User: The target is the archaeal DNA-directed RNA polymerase subunit Rpo5.

Target sequence: MKKGKVSIHEHGLVPRHEIMEGGEVKELLEKYKIKKEQLPKIKSSDPVIKEIKAVMGDVVKIKRRSRTAGKFISYRLVIE

Starting minibinder: GEEHVPSELNFNEEEEIRFYRNPLLVIRDLIRRMRGPEIVRRLRIRVRRRIFRVTIIVRRVEGGLAALIWAGNELIIMENADDADEILRELQ

Backbone model:
């Protein structure tokens, strides 16, 4: 039996959040012709952001698992 | 709308189907009409008691066509807009 603290990512309903590397962010923005400032925001105080240790200015990639959104990818910019 | 702090797309499975079906139908149609670098469509989608104003952009990118879906405080990207037809069939 697992004891102690359960990671937010180990909770079955929370989508996987991954910090993108700078080169990957540049490629994302160039490929889809969007600006970093246009990305939806997430606060550094968010529990999932704290857990992955992302900081202000990072872009987080979010993969969702569902029947309809299995091929959808979300992105957010970490702020304050 | 533009930027919001909390996510507005926290759907259960049934709500997710209701939300995505129309955008997928639109994307499939827009691909057939593509001329130039992009095409934009705006629509309103009702899920339960909420109405979402959604902007869909099908954009020519390296490797083909991508779809960008702006809804509330979310941006959702389909790397291959052609996947819309396959996903719609899976919803049947």
């Amino acid at each position: 039996m697992k004891k102690g603290k359960v990671s937010i990512h180990e909770h079955g309903l929370v989508p996987r959040h991954e910090i993108m590397e700078g080169g990957e962010v540049k490629e994302l923005l160039e490929k889809y012709k969007i600006k970093k400032e246009q990305l939806p925001k997430i606060k550094s105080s968010d529990p999932v952001i704290k857990e992955i240790k992302a900081v202000m200015g990072d872009v987080v990639k979010i993969k969702r698992r569902s029947r309809t959104a299995g091929k959808f990818i979300s992105y957010r910019l970490v702020i304050e | 709308g533009e930027e919001h702090v909390p996510s507005e797309l926290n759907f259960n499975e049934e709500e997710e189907i209701r939300f995505y079906r129309n955008p997928l139908l639109v994307i499939r149609d827009l691909i057939r009409r593509m001329r130039g670098p992009e095409i934009v469509r705006r629509l309103r989608i009702r899920v339960r008691r909420r109405i979402f104003r959604v902007t869909i952009i099908v954009r020519r990118v390296e490797g083909g066509l991508a779809a960008l879906i702006w809804a509330g405080n979310e941006l959702i990207i389909m790397e291959n807009a052609d996947d819309a037809d396959e996903i719609l069939r899976e919803l049947q």

Advisor: All structures and binding outcomes here come from computed models of the complex, not from measurements.

User: The first trial changes binder Leu75 to Phe, in strand 4, where the leucine rests against target Pro40. What happens?

Advisor: Predicted affinity stays about the same, so the starting sequence remains the working design. The ring keeps target Pro40 and also reaches Ile34 and Leu39. This hydrophobic patch seems to have room for a larger side chain without rewarding it.

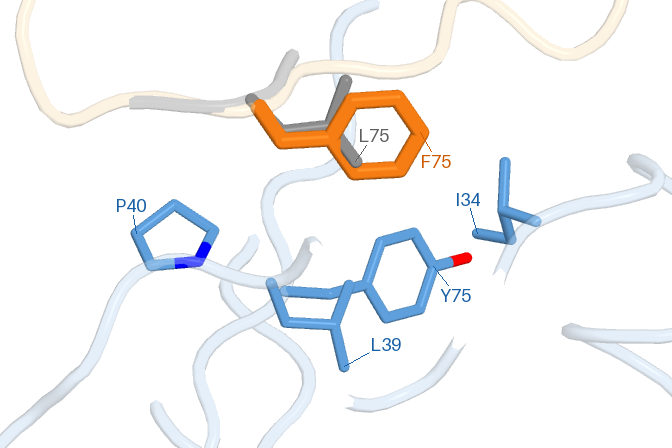
Binder Leu75 to Phe, with the old side chain in gray, the new one in orange, and target Ile34, Leu39, Pro40 and Tyr75 in blue. Only one of the repeated predictions is pictured each time, with dashes for its possible hydrogen bonds; the text counts only contacts that most of the models share.

User: What about binder Tyr20 to Leu with Trp70 to Tyr? Tyr20, in helix 1, covers target Thr68, Ala69 and Phe72, while Trp70, in strand 3, meets target Gln38.

Advisor: The pair is expected to reduce affinity greatly. Leu20 retains only target Phe72, and Tyr70 just grazes target Ile34, Gln38 and Pro40. The binder shifts, and its Val61 leaves target Lys31. The smaller side chains probably cover too little surface, though neither can be blamed alone.

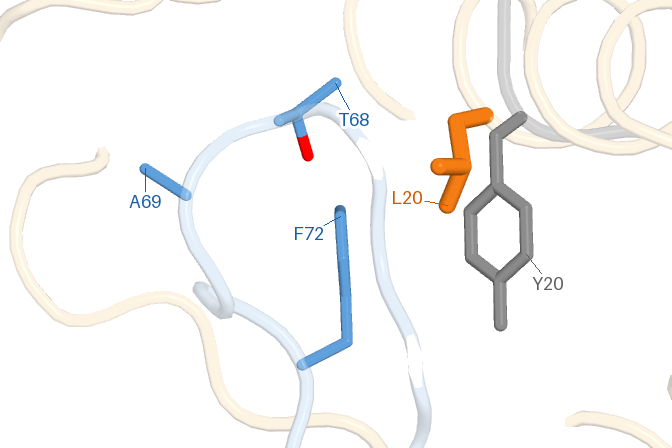
Binder Tyr20 to Leu, with target Thr68, Ala69 and Phe72.

User: Next are binder Ser7 to Asp, in a loop, and Ile87 to Asn, in helix 2. The serine brushes target Arg76, and the isoleucine lightly touches target Arg67, Thr68 and Lys71.

Advisor: Predicted affinity is essentially unchanged, and neither mutation is kept. Asp7 and Asn87 only skim target Arg76 and Lys71, respectively. The pose shifts, adding hydrogen bonds to target Ser74 and Arg76 and a salt bridge from binder Glu79 to target Lys31. These polar contacts may only repay the cost of displacing water.

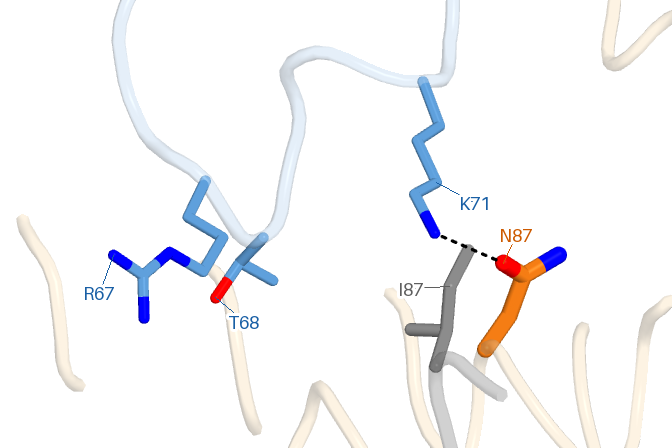
Binder Ile87 to Asn, with target Arg67, Thr68 and Lys71.

User: How about binder Val54 to Ala, in strand 2, with Asp82 to Asn, in helix 2? Neither original residue has a consistent contact with the target.

Advisor: Predicted affinity rises, and both mutations enter the working design. The new residues make no lasting target contact either, so their contacts do not explain the gain. An indirect effect on the binder's fold is possible, from either or both.

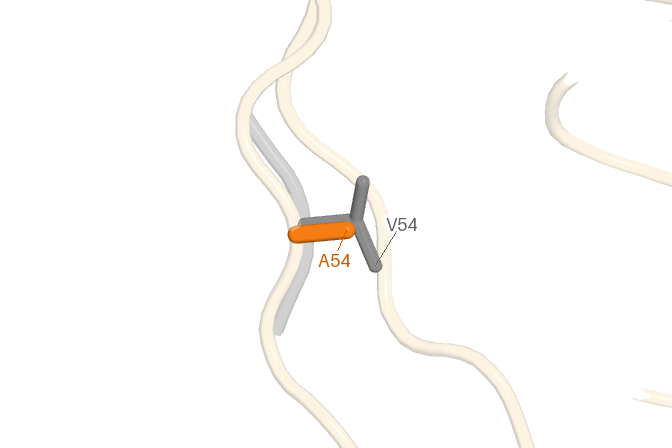
Binder Val54 to Ala, with no target residue near enough to draw.

User: Binder Met78, in strand 4, lies against target Phe72. What does Met78 to Phe do?

Advisor: It is predicted to destabilize the complex. The new ring still meets target Phe72, and polar contacts appear elsewhere with target Lys33, Arg64 and Arg76, but binder Glu16 loses target Ala69. Flexible methionine may fit here better than a rigid ring, although the contacts give no clear explanation.

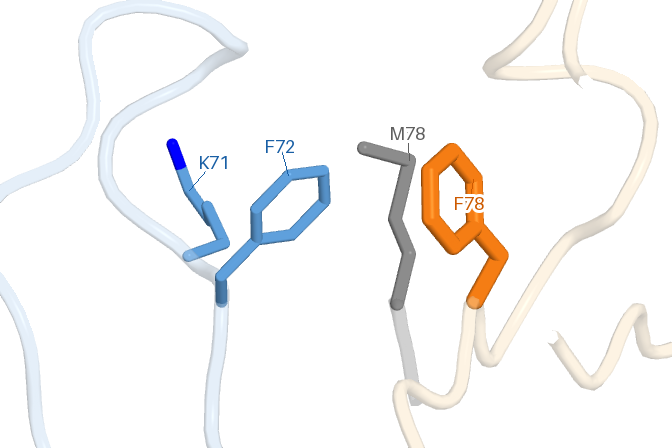
Binder Met78 to Phe, with target Lys71 and Phe72.

User: Consider binder Leu24 to Thr with Ile77 to Leu. Leu24, in helix 1, touches target Phe72. Ile77, in strand 4, sits against target Tyr32 and Tyr75 and shares a backbone hydrogen bond with target Ile73.

Advisor: Predicted affinity falls steeply, and the binder cannot be placed reliably. Threonine brings polarity to a hydrophobic contact, while leucine lacks the branching near the backbone that suits isoleucine to a strand. Either could be responsible.

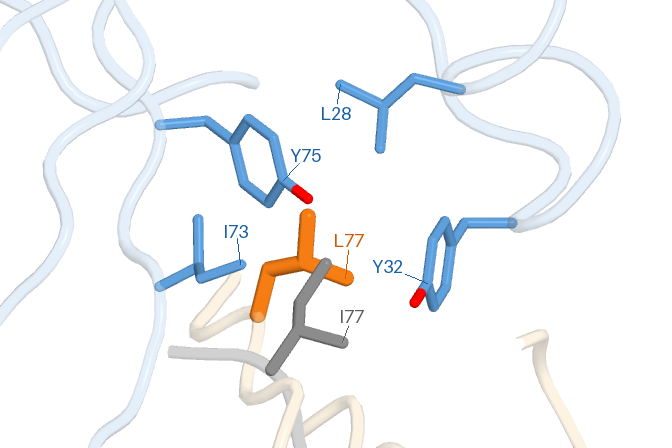
Binder Ile77 to Leu, with target Leu28, Tyr32, Ile73 and Tyr75.

User: And binder Ile17 to Val with Glu79 to Ile? In the working design, Ile17 in helix 1 grazes target Thr68, and the loop residue Glu79 forms a salt bridge with target Lys31.

Advisor: Together they are predicted to destabilize the complex severely. No dependable binding arrangement emerges. Isoleucine cannot pair with the lysine's charge, which is a plausible cause, but the shorter side chain at 17 may also contribute.

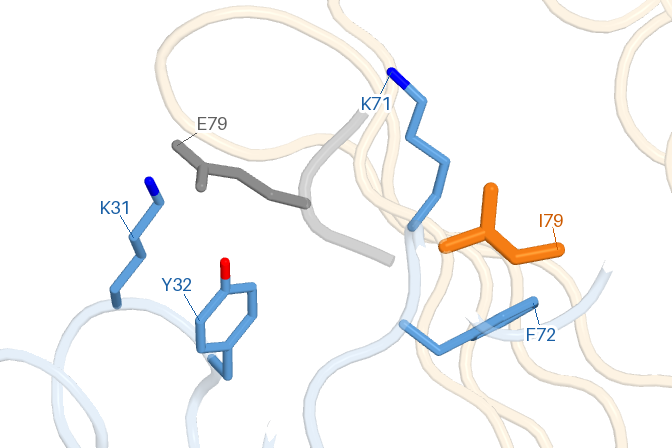
Binder Glu79 to Ile, overlaid on the earlier pose, with target Lys31, Tyr32, Lys71 and Phe72.

User: What about binder Glu74 to Asp with Ile77 to Phe, both in strand 4? Glu74 makes a salt bridge with target Arg76, and Ile77 nestles against target Tyr32 and Tyr75.

Advisor: This is expected to reduce affinity sharply, leaving the binder's position uncertain. Aspartate keeps the charge but has less reach, and phenylalanine may crowd the tyrosines. The trial cannot separate these effects.

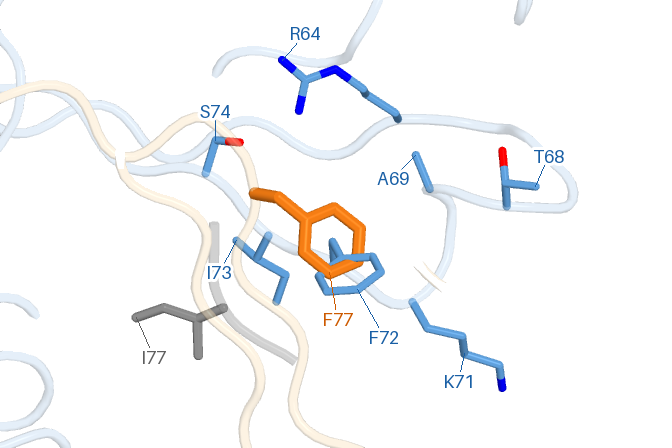
Binder Ile77 to Phe, overlaid on the earlier pose, with target residues including Phe72, Ile73 and Ser74.

User: Two binder loops change next, with Glu3 to Leu and Val61 to Glu. Glu3 has a faint contact with target Lys43, while Val61 leans on target Lys31 and Tyr32.

Advisor: Predicted affinity falls. The binder adopts a different pose, in which neither new residue holds a target contact. Glutamate might seem a good partner for target Lys31, but this spot may prefer a nonpolar group against the lysine's carbon chain and the tyrosine ring. A role for Leu3 cannot be excluded.

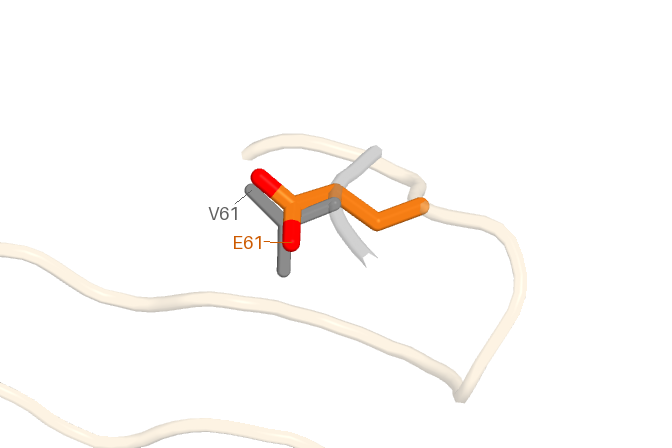
Binder Val61 to Glu, with the old binder overlaid on the new pose and no target residue near enough to draw.

User: What follows from binder Ile17 to Thr with Glu74 to Leu? These residues supply the light touch on target Thr68 and the salt bridge to target Arg76.

Advisor: There is a large fall in predicted affinity, with no trustworthy model of the contacts. Leucine removes an acid from a basic part of the target, and threonine is more polar than isoleucine and less suited to a helix. Both could matter.

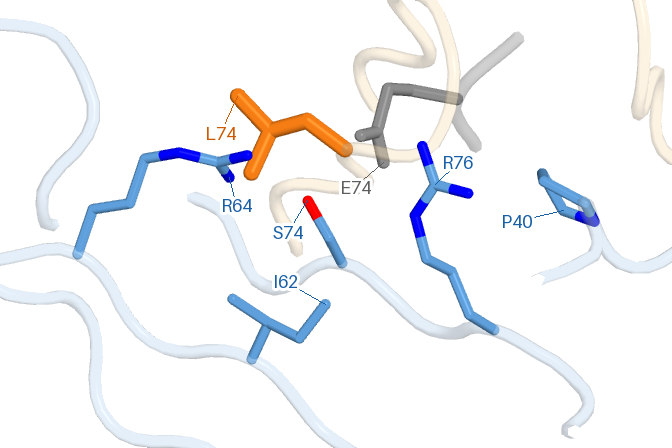
Binder Glu74 to Leu, overlaid on the earlier pose, with target residues including Arg64, Ser74 and Arg76.

User: What does binder Glu79 to Ser do by itself, at the residue paired with target Lys31?

Advisor: It is expected to reduce affinity greatly, and the binder has no well-defined placement. Serine is short and uncharged, so glutamate's reach and charge probably matter. That also fits the trial containing Ile79.

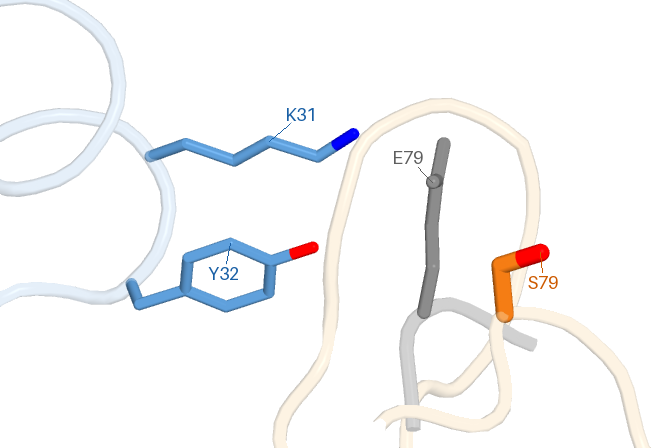
Binder Glu79 to Ser, overlaid on the earlier pose, with target Lys31 and Tyr32.

User: Next come binder Ser7 to Tyr and Arg59 to Tyr. Ser7 skims target Arg76. Arg59, in strand 2, lies along target Lys33 and hydrogen-bonds to the backbone of target Tyr32.

Advisor: The pair is predicted to destabilize the complex strongly, and the new contacts cannot be read with confidence. Tyrosine may be unable to copy arginine's flexible reach to the backbone, or a bulky ring may fit poorly at position 7.

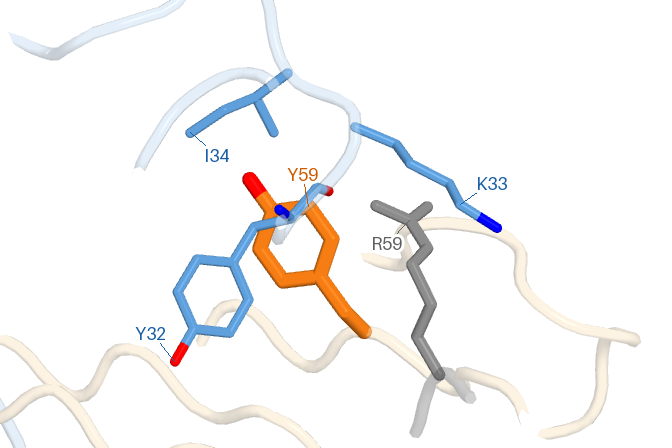
Binder Arg59 to Tyr, overlaid on the earlier pose, with target Tyr32, Lys33 and Ile34.

User: And binder Ile77 to Trp alone, where isoleucine meets target Tyr32 and Tyr75 and pairs with the backbone of target Ile73?

Advisor: Predicted affinity falls a long way, and no convincing pose remains. Tryptophan is probably too large to fit while the strands stay paired. The variants containing Leu77 and Phe77 are consistent with a need for isoleucine's shape, though each carries another mutation.

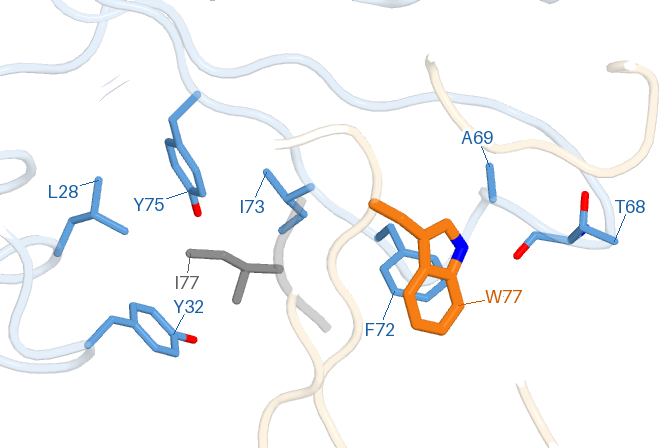
Binder Ile77 to Trp, overlaid on the earlier pose, with target residues including Tyr32, Ile73 and Tyr75.

User: Binder Pro23, in helix 1, has no regular contact with the target. What happens with Pro23 to Val?

Advisor: It is expected to enhance affinity greatly, and it joins the working design. Val23 now meets target Phe72, as does binder Ile27. Binder Val5 gains a backbone hydrogen bond to target Arg76, and binder Arg59 bonds to the backbone of target Lys33. Some packing against target Gln38 and Lys71 is lost, along with the salt bridge from binder Glu74 to target Arg76. Replacing the rigid proline probably lets the helix settle more closely around target Phe72.

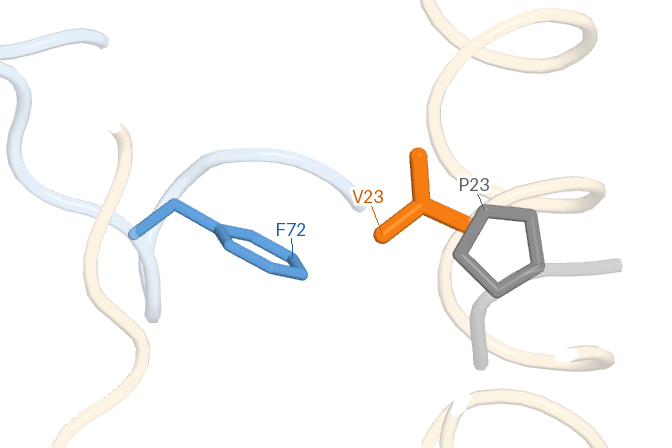
Binder Pro23 to Val, with target Phe72.

User: What about binder Leu68 to Trp with Asp83 to Trp? Leu68, in strand 3, touches target Tyr32, and Asp83, in helix 2, forms a salt bridge with target Lys71.

Advisor: Predicted affinity falls sharply. Trp68 still touches target Tyr32 and hydrogen-bonds to its backbone, but Trp83 finds no stable partner. Binder Arg59 and Val5 lose their hydrogen bonds to the target, although binder Glu74 regains its bridge to target Arg76. Trp68 may displace Arg59, and losing the charge pair at 83 may add to the cost.

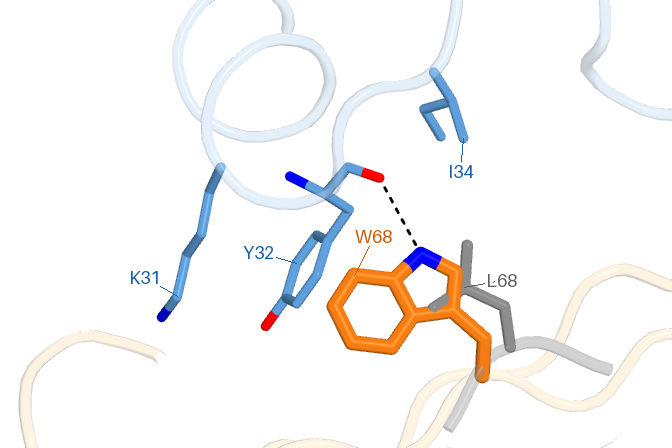
Binder Leu68 to Trp, with target Lys31, Tyr32 and Ile34.

User: How do the binder loop mutations Leu9 to Ala and Glu62 to Gly fare? The Leu9 backbone hydrogen-bonds to target Arg64, and Glu62 brushes target Lys31.

Advisor: They are predicted to destabilize the complex greatly. Neither new residue keeps a target contact, binder Val5 loses its bond to target Arg76, and binder Arg59 leaves target Lys33. Gains between binder Glu74 and target Arg76, and between binder Met78 and target Lys71, do not compensate. The smaller residues may leave the loops too mobile.

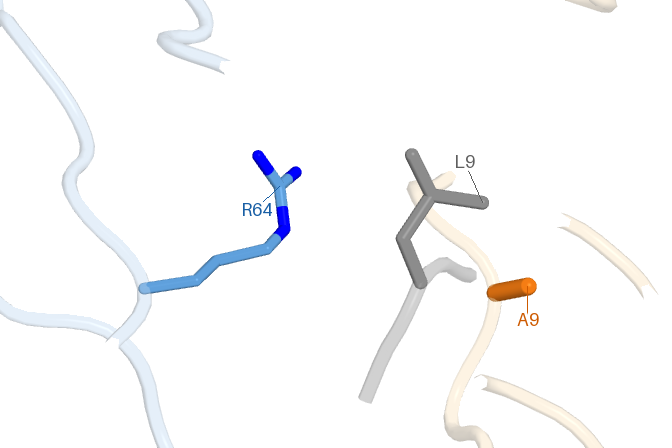
Binder Leu9 to Ala, with target Arg64.

User: Consider binder His4 to Tyr with Leu75 to Tyr. His4, in a loop, rests on target Lys43. Leu75 now touches target Leu39 and Pro40 and shares a backbone hydrogen bond with target Tyr75.

Advisor: This is expected to reduce affinity by a wide margin. Binder Tyr4 spreads over target Lys41, Ile42 and Lys43, while binder Tyr75 meets target Ile34 and Pro40 but loses the backbone bond. The previous trial's two gains recur, yet binder Arg59 and Val61 lose target Lys33 and Tyr32, respectively. Since phenylalanine at 75 is tolerated in the starting design, ring size alone is an unlikely cause. The added hydroxyl, Tyr4 or the altered surroundings could be responsible.

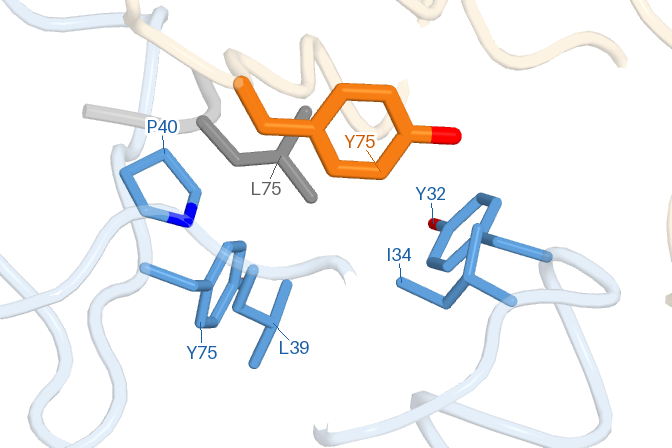
Binder Leu75 to Tyr, with target Tyr32, Ile34, Leu39, Pro40 and Tyr75.

User: Which design is best overall?

Advisor: The design carrying Pro23 to Val, Val54 to Ala and Asp82 to Asn. Its predicted affinity is far above that of the starting design, and its interface is modelled with confidence.

Final sequence: GEEHVPSELNFNEEEEIRFYRNVLLVIRDLIRRMRGPEIVRRLRIRVRRRIFRATIIVRRVEGGLAALIWAGNELIIMENANDADEILRELQ

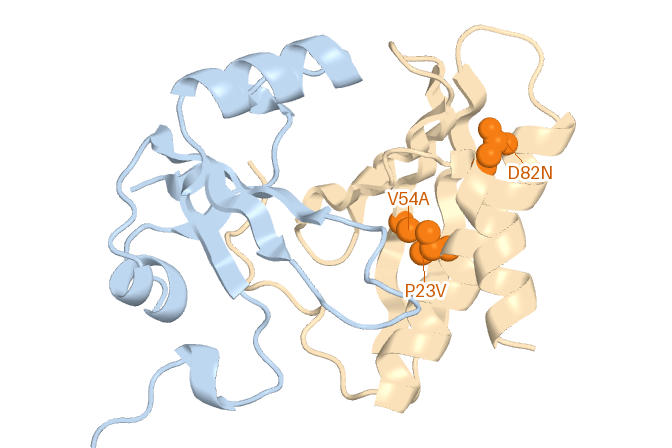
The whole final complex, with the target in pale blue, the binder in pale orange and the side chains that differ from the start as orange spheres.

User: What does this target want from a binder?

Advisor: The predictions favor a binder strand paired with the backbone of target Ile73 and Tyr75, with isoleucine at binder position 77 and a nonpolar residue such as leucine at 75. They also favor hydrophobic cover for two target rings. Binder Tyr20, Val23, Leu24, Ile27 and Met78 gather around target Phe72, while binder Val61, Ala66, Leu68 and Ile77 meet target Tyr32.

Around these patches, the favored design sets acids against the target's basic residues: binder Glu79 with target Lys31, binder Glu74 with target Arg64, and binder Asp83 with target Lys71. Of these, only Glu79 is tested alone. Binder Arg59 adds hydrogen bonds to the target's backbone.

The predictions argue against proline at binder position 23, tryptophan at 77, phenylalanine at 78 and loss of the acid at 79. Paired mutations also suggest caution about shrinking the aromatics at 20 and 70, putting a charge at 61 or trimming the contacting loop residues. Extra contacts from a larger side chain are not enough to raise predicted affinity.